# Designing an antibody Fv against a DUF6894 domain-containing protein

The target was a DUF6894 domain-containing protein from Sphingomonadales.

Target sequence: MADTYPPRSYYFHVRNGQGLIRDEEGQMVSPDKSIRQIAIEGARSVMAADVLEGFLDLSGQIEVDDDRHATILTVRFDEAIVMK

Starting Fv, with heavy chain (HC) and light chain (LC) each numbered sequentially: VH: EVKLHQSGAELVNPGASVKISCKAPGYTYWDDFSEWVKQRPGHGLEWIGEIFMESGYTNYNEKFKDKATFTADTSSNTAYMQLSSLTSDDSAVYYCAKDTPFYWGQGTTVTVSS VL: DIELTQSPSSMYASLGERVTITCKASQDIGDGLNWFQQKPGKSPKTLIYHASELQDGVPSRFSGSGSGQDYSLIISSLEFEDMGIYYCLQGKSATLTFGGGTKLELK

Computed backbone of the complex, before any changes:
Amino acid sequence: MADTYPPRSYYFHVRNGQGLIRDEEGQMVSPDKSIRQIAIEGARSVMAADVLEGFLDLSGQIEVDDDRHATILTVRFDEAIVMK
Amino acid sequence: EVKLHQSGAELVNPGASVKISCKAPGYTYWDDFSEWVKQRPGHGLEWIGEIFMESGYTNYNEKFKDKATFTADTSSNTAYMQLSSLTSDDSAVYYCAKDTPFYWGQGTTVTVSS
Amino acid sequence: DIELTQSPSSMYASLGERVTITCKASQDIGDGLNWFQQKPGKSPKTLIYHASELQDGVPSRFSGSGSGQDYSLIISSLEFEDMGIYYCLQGKSATLTFGGGTKLELK
Repeated sequence: MADTYPPRSYYFHVRNGQGLIRDEEGQMVSPDKSIRQIAIEGARSVMAADVLEGFLDLSGQIEVDDDRHATILTVRFDEAIVMK
Repeated sequence: EVKLHQSGAELVNPGASVKISCKAPGYTYWDDFSEWVKQRPGHGLEWIGEIFMESGYTNYNEKFKDKATFTADTSSNTAYMQLSSLTSDDSAVYYCAKDTPFYWGQGTTVTVSS
Repeated sequence: DIELTQSPSSMYASLGERVTITCKASQDIGDGLNWFQQKPGKSPKTLIYHASELQDGVPSRFSGSGSGQDYSLIISSLEFEDMGIYYCLQGKSATLTFGGGTKLELK
């Protein structure tokens, strides 16, 4: 049988020095996908946008909430990239 | 068909601890909750708590927060529940389950001798 | 905590009969309700998730309905293998809670 597992909603909030930017819509994620990898890619996207505006704040993080609104995973911006 | 495999039955003395394992053989994706459930003989189902395997996030039923401790080893797709300070009230069948889809282990019987 | 009240606590039914088991939540849980079947000596088996979605491998005579606070599990035509205890579980809140169970026995 093809993978028919029901997806679950997760919310990828951005916390930085100015507070929490909430993901109100959320994202449906299949249980065979890595929530951590999605959060890493989200962190990289935010940092890329910030760099385009002329700054980089490595103190930020992605806070992943489940559909019960508990924070189940946190990925710091400095964990999402390799500094060289 | 997905099946969770739990460690075998335990016969233990009061005051001891036991550690129950729950393994998801044959696949690699436990980016999900592992749930733990207690069933005393002749009683219904009681939720103990959960662990999110990838992050180690735990969420305990308040009733069990001083009784149960969850850990996870993602490299072996194995979740653990340790029960401490055992009494006769802890004699039960303990189940693990994964959340999505909701599949159950076969159960682990813990008997606390009197 | 969200309390789930199942009704009836036990019942007898005949083969081929339509059976309805209810689960009432103490507050709105949306589609956050699951149904399980447990046969003697066995682990529970998932029947319904998200209030109305049939789990793969479960016979189509099982269905779930309801929303808000009132939910039903329906067996359209009872089979011999349907004997056992049925539980609801809510997954809306941080603390998951089971209903008290409904024992279904053949007449």

Every structure and binding outcome here came from computational prediction, and none was measured in an experiment.

## 1. HC positions 52 and 99

We began with two HC mutations, phenylalanine 52 to tryptophan in CDR-H2 and aspartate 99 to proline in CDR-H3. Predicted affinity fell. Neither the starting design nor this variant could be placed reliably on the target, so contacts offered no explanation. The starting design remained the current lead.

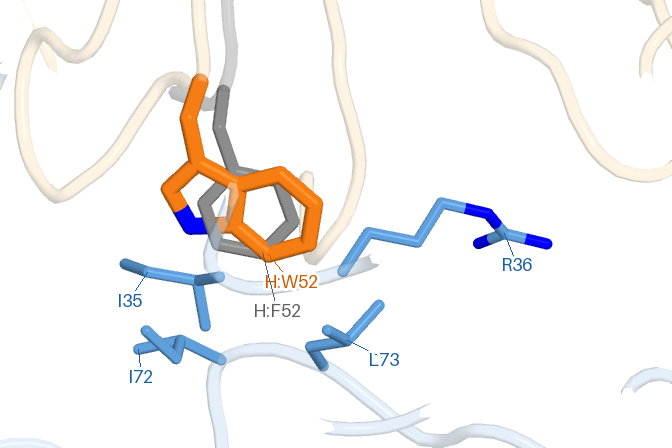
HC phenylalanine 52 to tryptophan, with the old binder overlaid on the new pose, showing the old side chain in gray, the new in orange, and target Ile35, Arg36, Ile72 and Leu73 in blue. Only one of the repeated predictions is pictured each time, with dashes for its possible hydrogen bonds; some don't hold up in repeat predictions, and the text doesn't count them.

## 2. HC position 29 and LC position 91

Next came HC tyrosine 29 to leucine in CDR-H1, with LC glycine 91 to histidine in CDR-L3. Predicted affinity rose, and we now had a credible pose. Yet HC Leu29 made no consistent contact, and LC His91 only grazed target Arg68. The benefit may have come through loop shape, though we could credit neither mutation alone. This pair became the current lead.

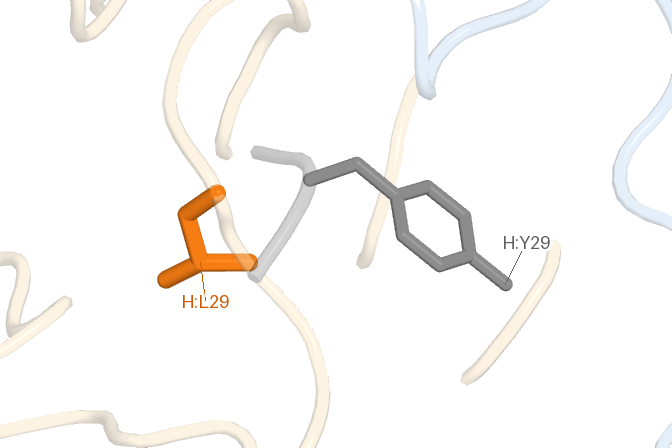
HC tyrosine 29 to leucine, with the old binder overlaid on the new pose and no target residue near enough to draw.

## 3. HC positions 31 and 100

This round combined HC aspartate 31 to glutamate with HC threonine 100 to aspartate. Predicted affinity decreased sharply. HC Asp31 had rested against target Ser34, and HC Thr100 had brushed target Arg8, but the variant had no dependable pose. A longer acid may have crowded the first site, or a new charge disturbed the second. We kept neither.

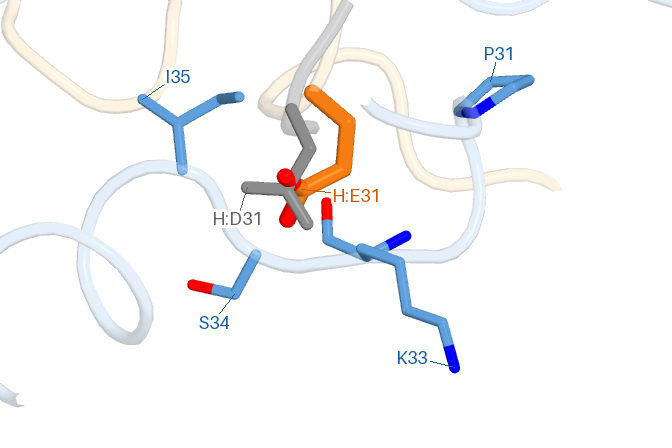
HC aspartate 31 to glutamate, beside target Pro31, Lys33, Ser34 and Ile35.

## 4. HC position 55

With HC serine 55 to aspartate, in CDR-H2, the design was predicted to bind much worse. The serine had hydrogen-bonded to the backbone of target Ile72 and lain against target Leu73. With aspartate, the pose became uncertain. A carboxylate plausibly suited this hydrophobic strand less well than a small hydroxyl, and serine stayed.

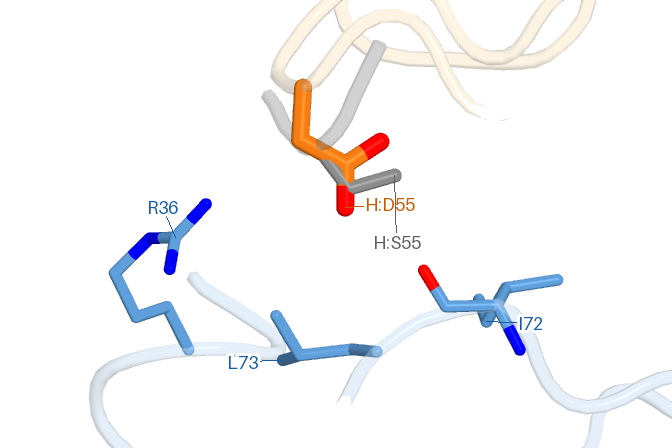
HC serine 55 to aspartate, near target Arg36, Ile72 and Leu73.

## 5. HC position 27

For HC tyrosine 27 to leucine, in CDR-H1, the predicted effect was negative. The tyrosine had no persistent target contact, yet without it the binder no longer docked convincingly. The contacts could not tell us why, and the current lead stood.

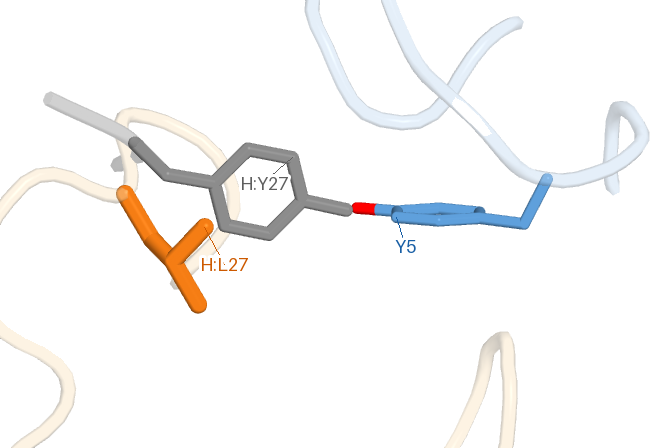
HC tyrosine 27 to leucine, with target Tyr5.

## 6. HC position 99

Then we reversed a charge, HC aspartate 99 to arginine. Predicted affinity was essentially unchanged. The aspartate had pressed against target Tyr5 and Arg8, forming a salt bridge with the latter. Arginine instead put a positive charge near target Arg8 and Arg68, and the pose moved.

HC Phe33 lost its packing with target Arg8 and Asp66, and HC Phe52 with target Tyr10. Meanwhile, HC Thr100, HC Pro101 and LC Tyr49 gained contact with target Tyr5. These gains may have offset the losses, but we retained aspartate.

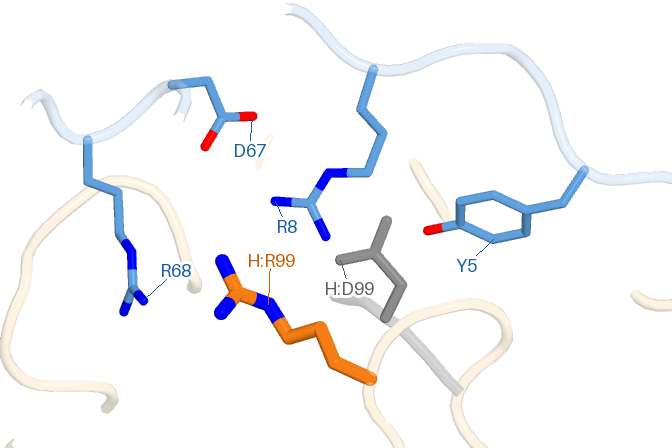
HC aspartate 99 to arginine, among target Tyr5, Arg8, Asp67 and Arg68.

## 7. HC positions 32 and 55

Here HC aspartate 32 to valine accompanied HC serine 55 to threonine. Predicted affinity decreased, and no clear pose emerged. HC Asp32 had only skimmed target Tyr5 and Pro31, whereas HC Ser55 had bonded to the target backbone. Threonine's extra methyl may have crowded that bond, but the mutations were not separated, and both were dropped.

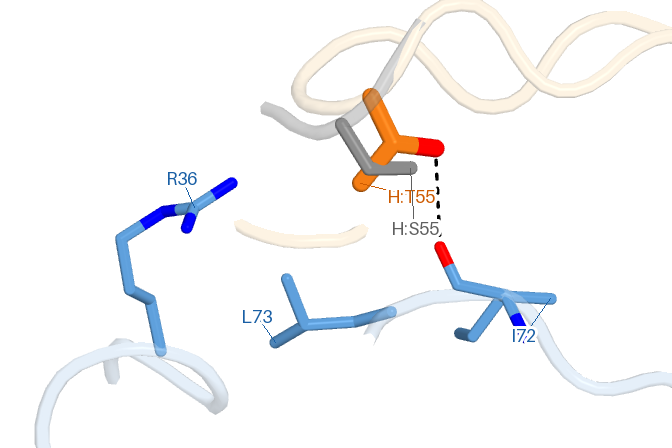
HC serine 55 to threonine, beside target Arg36, Ile72 and Leu73.

## 8. HC position 57

Changing HC tyrosine 57 to aspartate, in CDR-H2, made predicted affinity fall steeply. The ring had covered target Ile72, and the variant could not be positioned with confidence. A short, charged side chain was probably a poor partner for that nonpolar surface, so tyrosine remained.

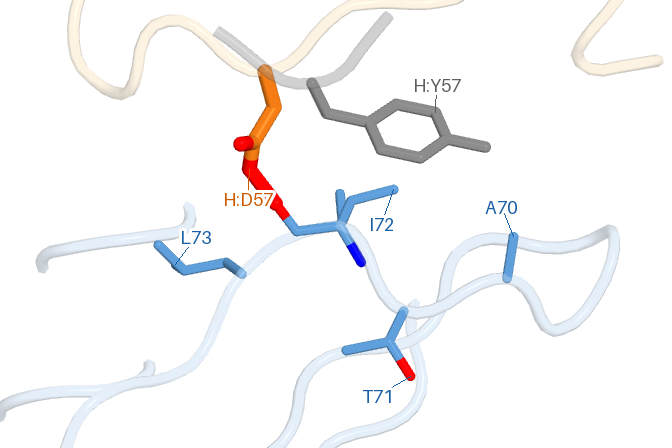
HC tyrosine 57 to aspartate, along target Ala70, Thr71, Ile72 and Leu73.

## 9. HC position 99 and LC position 93

We paired HC aspartate 99 to asparagine with LC serine 93 to arginine. The variant was predicted to bind worse, and its placement was unreliable. Asparagine could not preserve the salt bridge to target Arg8, although round 6 had suggested that bridge was dispensable. LC Ser93 had lightly touched target Arg68, so an arginine there may have been repelled. Neither mutation was carried forward.

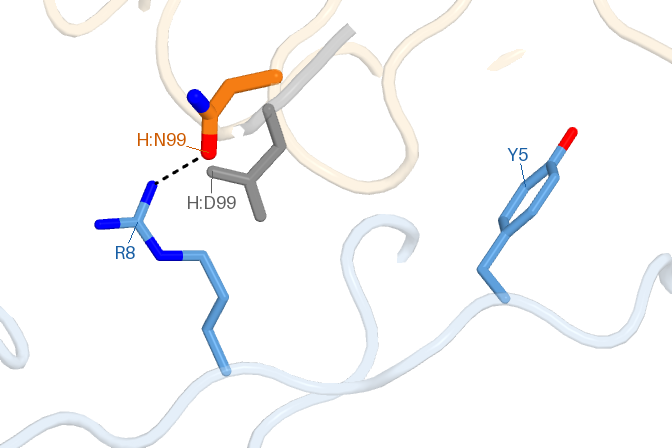
HC aspartate 99 to asparagine, near target Tyr5 and Arg8.

## 10. HC positions 32 and 99

HC aspartate 99 to arginine returned, now with HC aspartate 32 to tyrosine. The predicted effect was strongly negative, and the pose became doubtful. Since the arginine alone had been neutral, suspicion fell on the tyrosine or on the combination. A large ring may not have fitted where HC Asp32 had just reached target Tyr5 and Pro31. We discarded the pair.

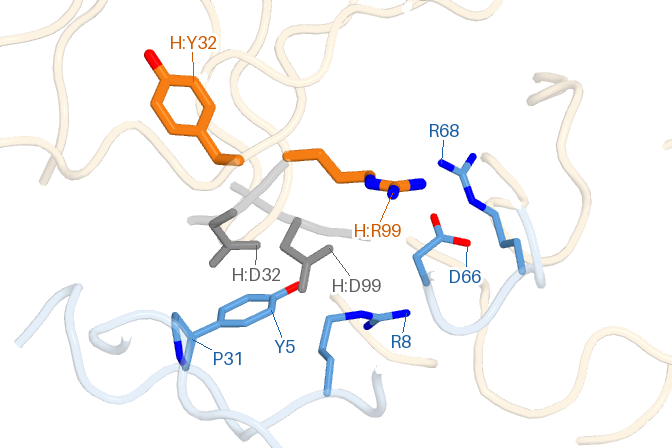
HC aspartate 99 to arginine and aspartate 32 to tyrosine, with target Tyr5, Arg8, Pro31, Asp66 and Arg68.

## 11. HC position 27

HC tyrosine 27 to phenylalanine removed only a hydroxyl. Predicted affinity fell, again without a trustworthy pose. Both leucine and phenylalanine lacked that hydroxyl, which suggested it mattered, though the current lead showed no lasting target contact to explain this. Tyrosine stayed.

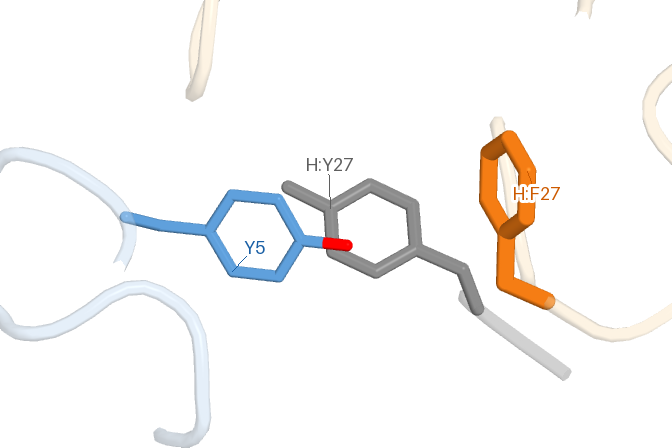
HC tyrosine 27 to phenylalanine, with target Tyr5.

## 12. HC position 55

With HC serine 55 to asparagine, predicted affinity decreased substantially. The serine's fit against target Ile72 and Leu73 gave way to an unresolved pose. Asparagine was neutral, so charge could not be the whole story at this position. Every replacement had been larger than serine, which pointed to limited room. We kept serine.

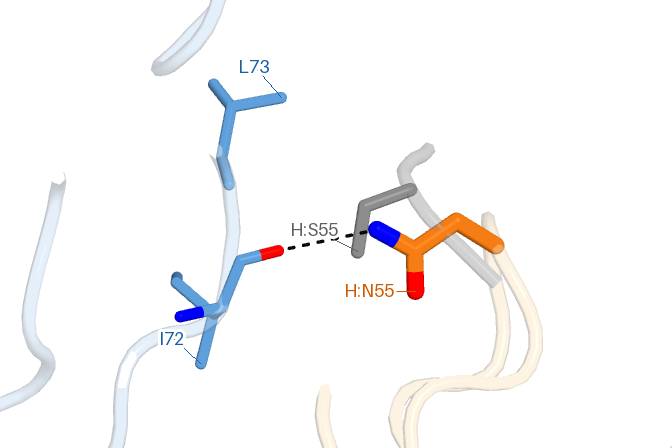
HC serine 55 to asparagine, beside target Ile72 and Leu73.

## 13. HC positions 33 and 99

This round joined HC phenylalanine 33 to valine with HC aspartate 99 to glutamate. The design was predicted to bind far worse. HC Phe33 had leaned on target Arg8 and Asp66, with HC Asp99 also engaging that arginine. No firm pose survived. Removing the ring while lengthening the acid may have disrupted this shared patch, and both mutations were set aside.

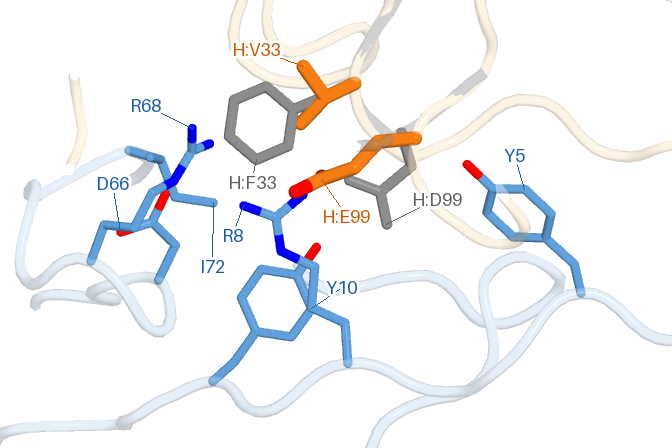
HC phenylalanine 33 to valine and aspartate 99 to glutamate, overlaid on the earlier design's pose, with target Tyr5, Arg8, Tyr10, Asp66, Arg68 and Ile72.

## 14. HC position 31

We then tried HC aspartate 31 to alanine, in CDR-H1. Predicted affinity increased greatly. Where aspartate had met only target Ser34, alanine nestled against target Tyr10, Pro31 and Ile35, and its backbone hydrogen-bonded to those of target Pro31 and Lys33.

Look also at the neighbors. HC Leu29 now packed against target Tyr5 and Pro31, and HC Trp30 gained a backbone-to-backbone bond with that proline, although HC Phe102 lost contact with target Tyr5. A small, uncharged side chain apparently let the loop settle into a nonpolar hollow. This became the current lead.

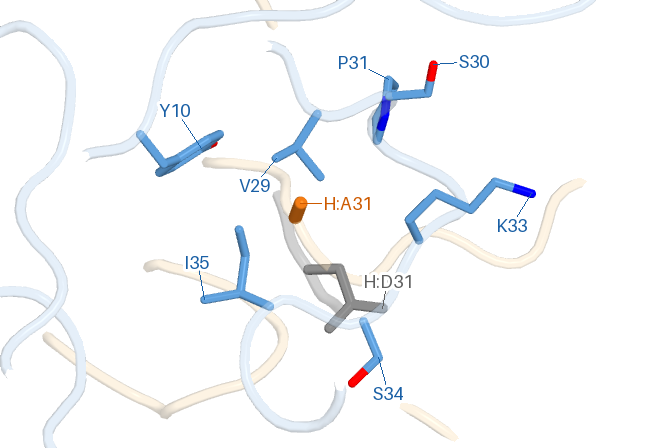
HC aspartate 31 to alanine, surrounded by target Tyr10, Pro31, Lys33, Ser34 and Ile35.

## 15. HC position 30

Next door, HC tryptophan 30 to lysine left predicted affinity about the same. Lysine preserved the backbone bond to target Pro31 and the packing against target Lys33 and Ser34, while HC Asp32 lost contact with target Tyr5. The main chain seemed to matter more than the ring here. The current lead kept its tryptophan.

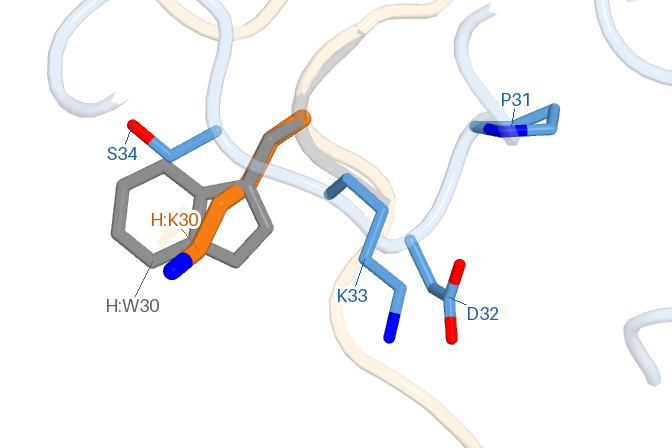
HC tryptophan 30 to lysine, along target Pro31, Asp32, Lys33 and Ser34.

## 16. HC position 32 and LC position 94

We combined HC aspartate 32 to valine with LC alanine 94 to serine. The predicted effect was positive. HC Asp32 had sat against target Tyr5, whereas valine only grazed target Tyr10 and Pro31. LC Ser94 kept alanine's faint contact with target Arg68 and added one with target Ala70.

Elsewhere, HC Val2 reached target Thr4 and HC Tyr27 reached target Asp32, while HC Ala31 lost its backbone bond to target Lys33. Shedding another charge may have helped CDR-H1 settle, but neither mutation was tested alone. Both were kept.

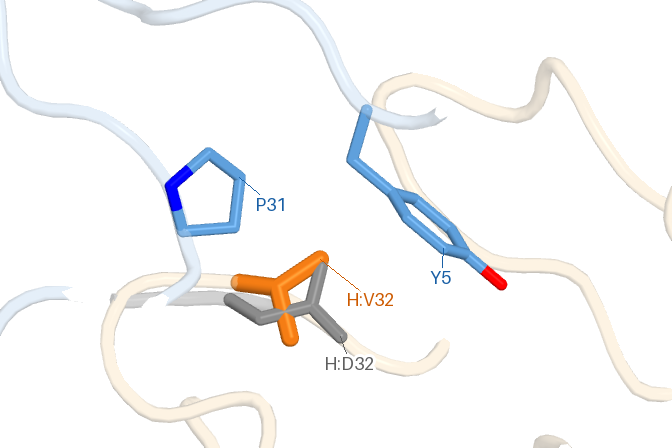
HC aspartate 32 to valine, near target Tyr5 and Pro31.

## What this target wanted from a binder

The design from round 16 was the best overall, with a confidently modelled interface and far higher predicted affinity than the start. It carried HC Leu29, Ala31 and Val32, with LC His91 and Ser94.

Its sequence: VH: EVKLHQSGAELVNPGASVKISCKAPGYTLWAVFSEWVKQRPGHGLEWIGEIFMESGYTNYNEKFKDKATFTADTSSNTAYMQLSSLTSDDSAVYYCAKDTPFYWGQGTTVTVSS VL: DIELTQSPSSMYASLGERVTITCKASQDIGDGLNWFQQKPGKSPKTLIYHASELQDGVPSRFSGSGSGQDYSLIISSLEFEDMGIYYCLQHKSSTLTFGGGTKLELK

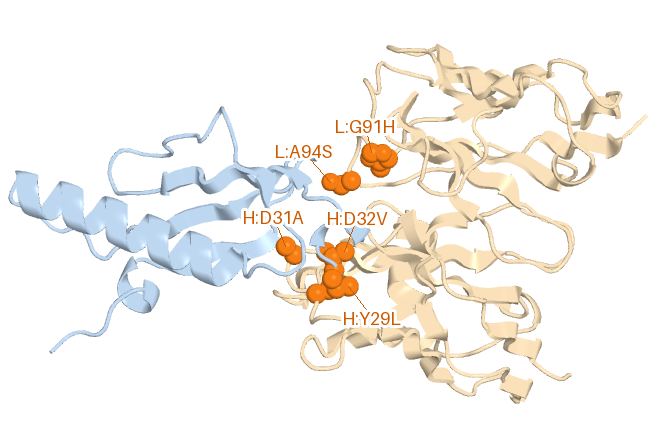
The whole final complex, with the target in pale blue, the binder in pale orange, and side chains that differ from the start as orange spheres.

The predictions favored an interface carried by the heavy chain. In CDR-H1, they preferred a small, nonpolar residue at 31, against target Tyr10, Pro31 and Ile35, with backbone bonds from HC positions 30 and 31 to that proline. They also favored tyrosine at HC 27, which ultimately hydrogen-bonded to the backbone of target Met1. HC Leu29 and Phe33 supplied further packing, while HC position 30 accepted tryptophan or lysine.

In CDR-H2, they favored a small hydroxyl at 55 and an aromatic ring at 57, against target Ile72 and Leu73. HC Phe52 covered target Tyr10, Ile35 and Ile72. Two acids, never varied, served polar sites: HC Glu50 formed a salt bridge with target Arg68, and HC Glu54 hydrogen-bonded to target Ser34 and the backbone of Ile35 and Arg36. In CDR-H3, HC Lys98, Asp99, Phe102 and Tyr103 lined the target's Thr4 to Pro6 stretch, and HC Thr100 hydrogen-bonded to target Arg8.

The predictions argued against acids at HC 31, 55 and 57, anything larger than serine at HC 55, and losing the hydroxyl at HC 27. More tentatively, since these came from paired mutations, they discouraged a bulky ring at HC 32, shrinking HC Phe33, and placing an LC arginine near target Arg68.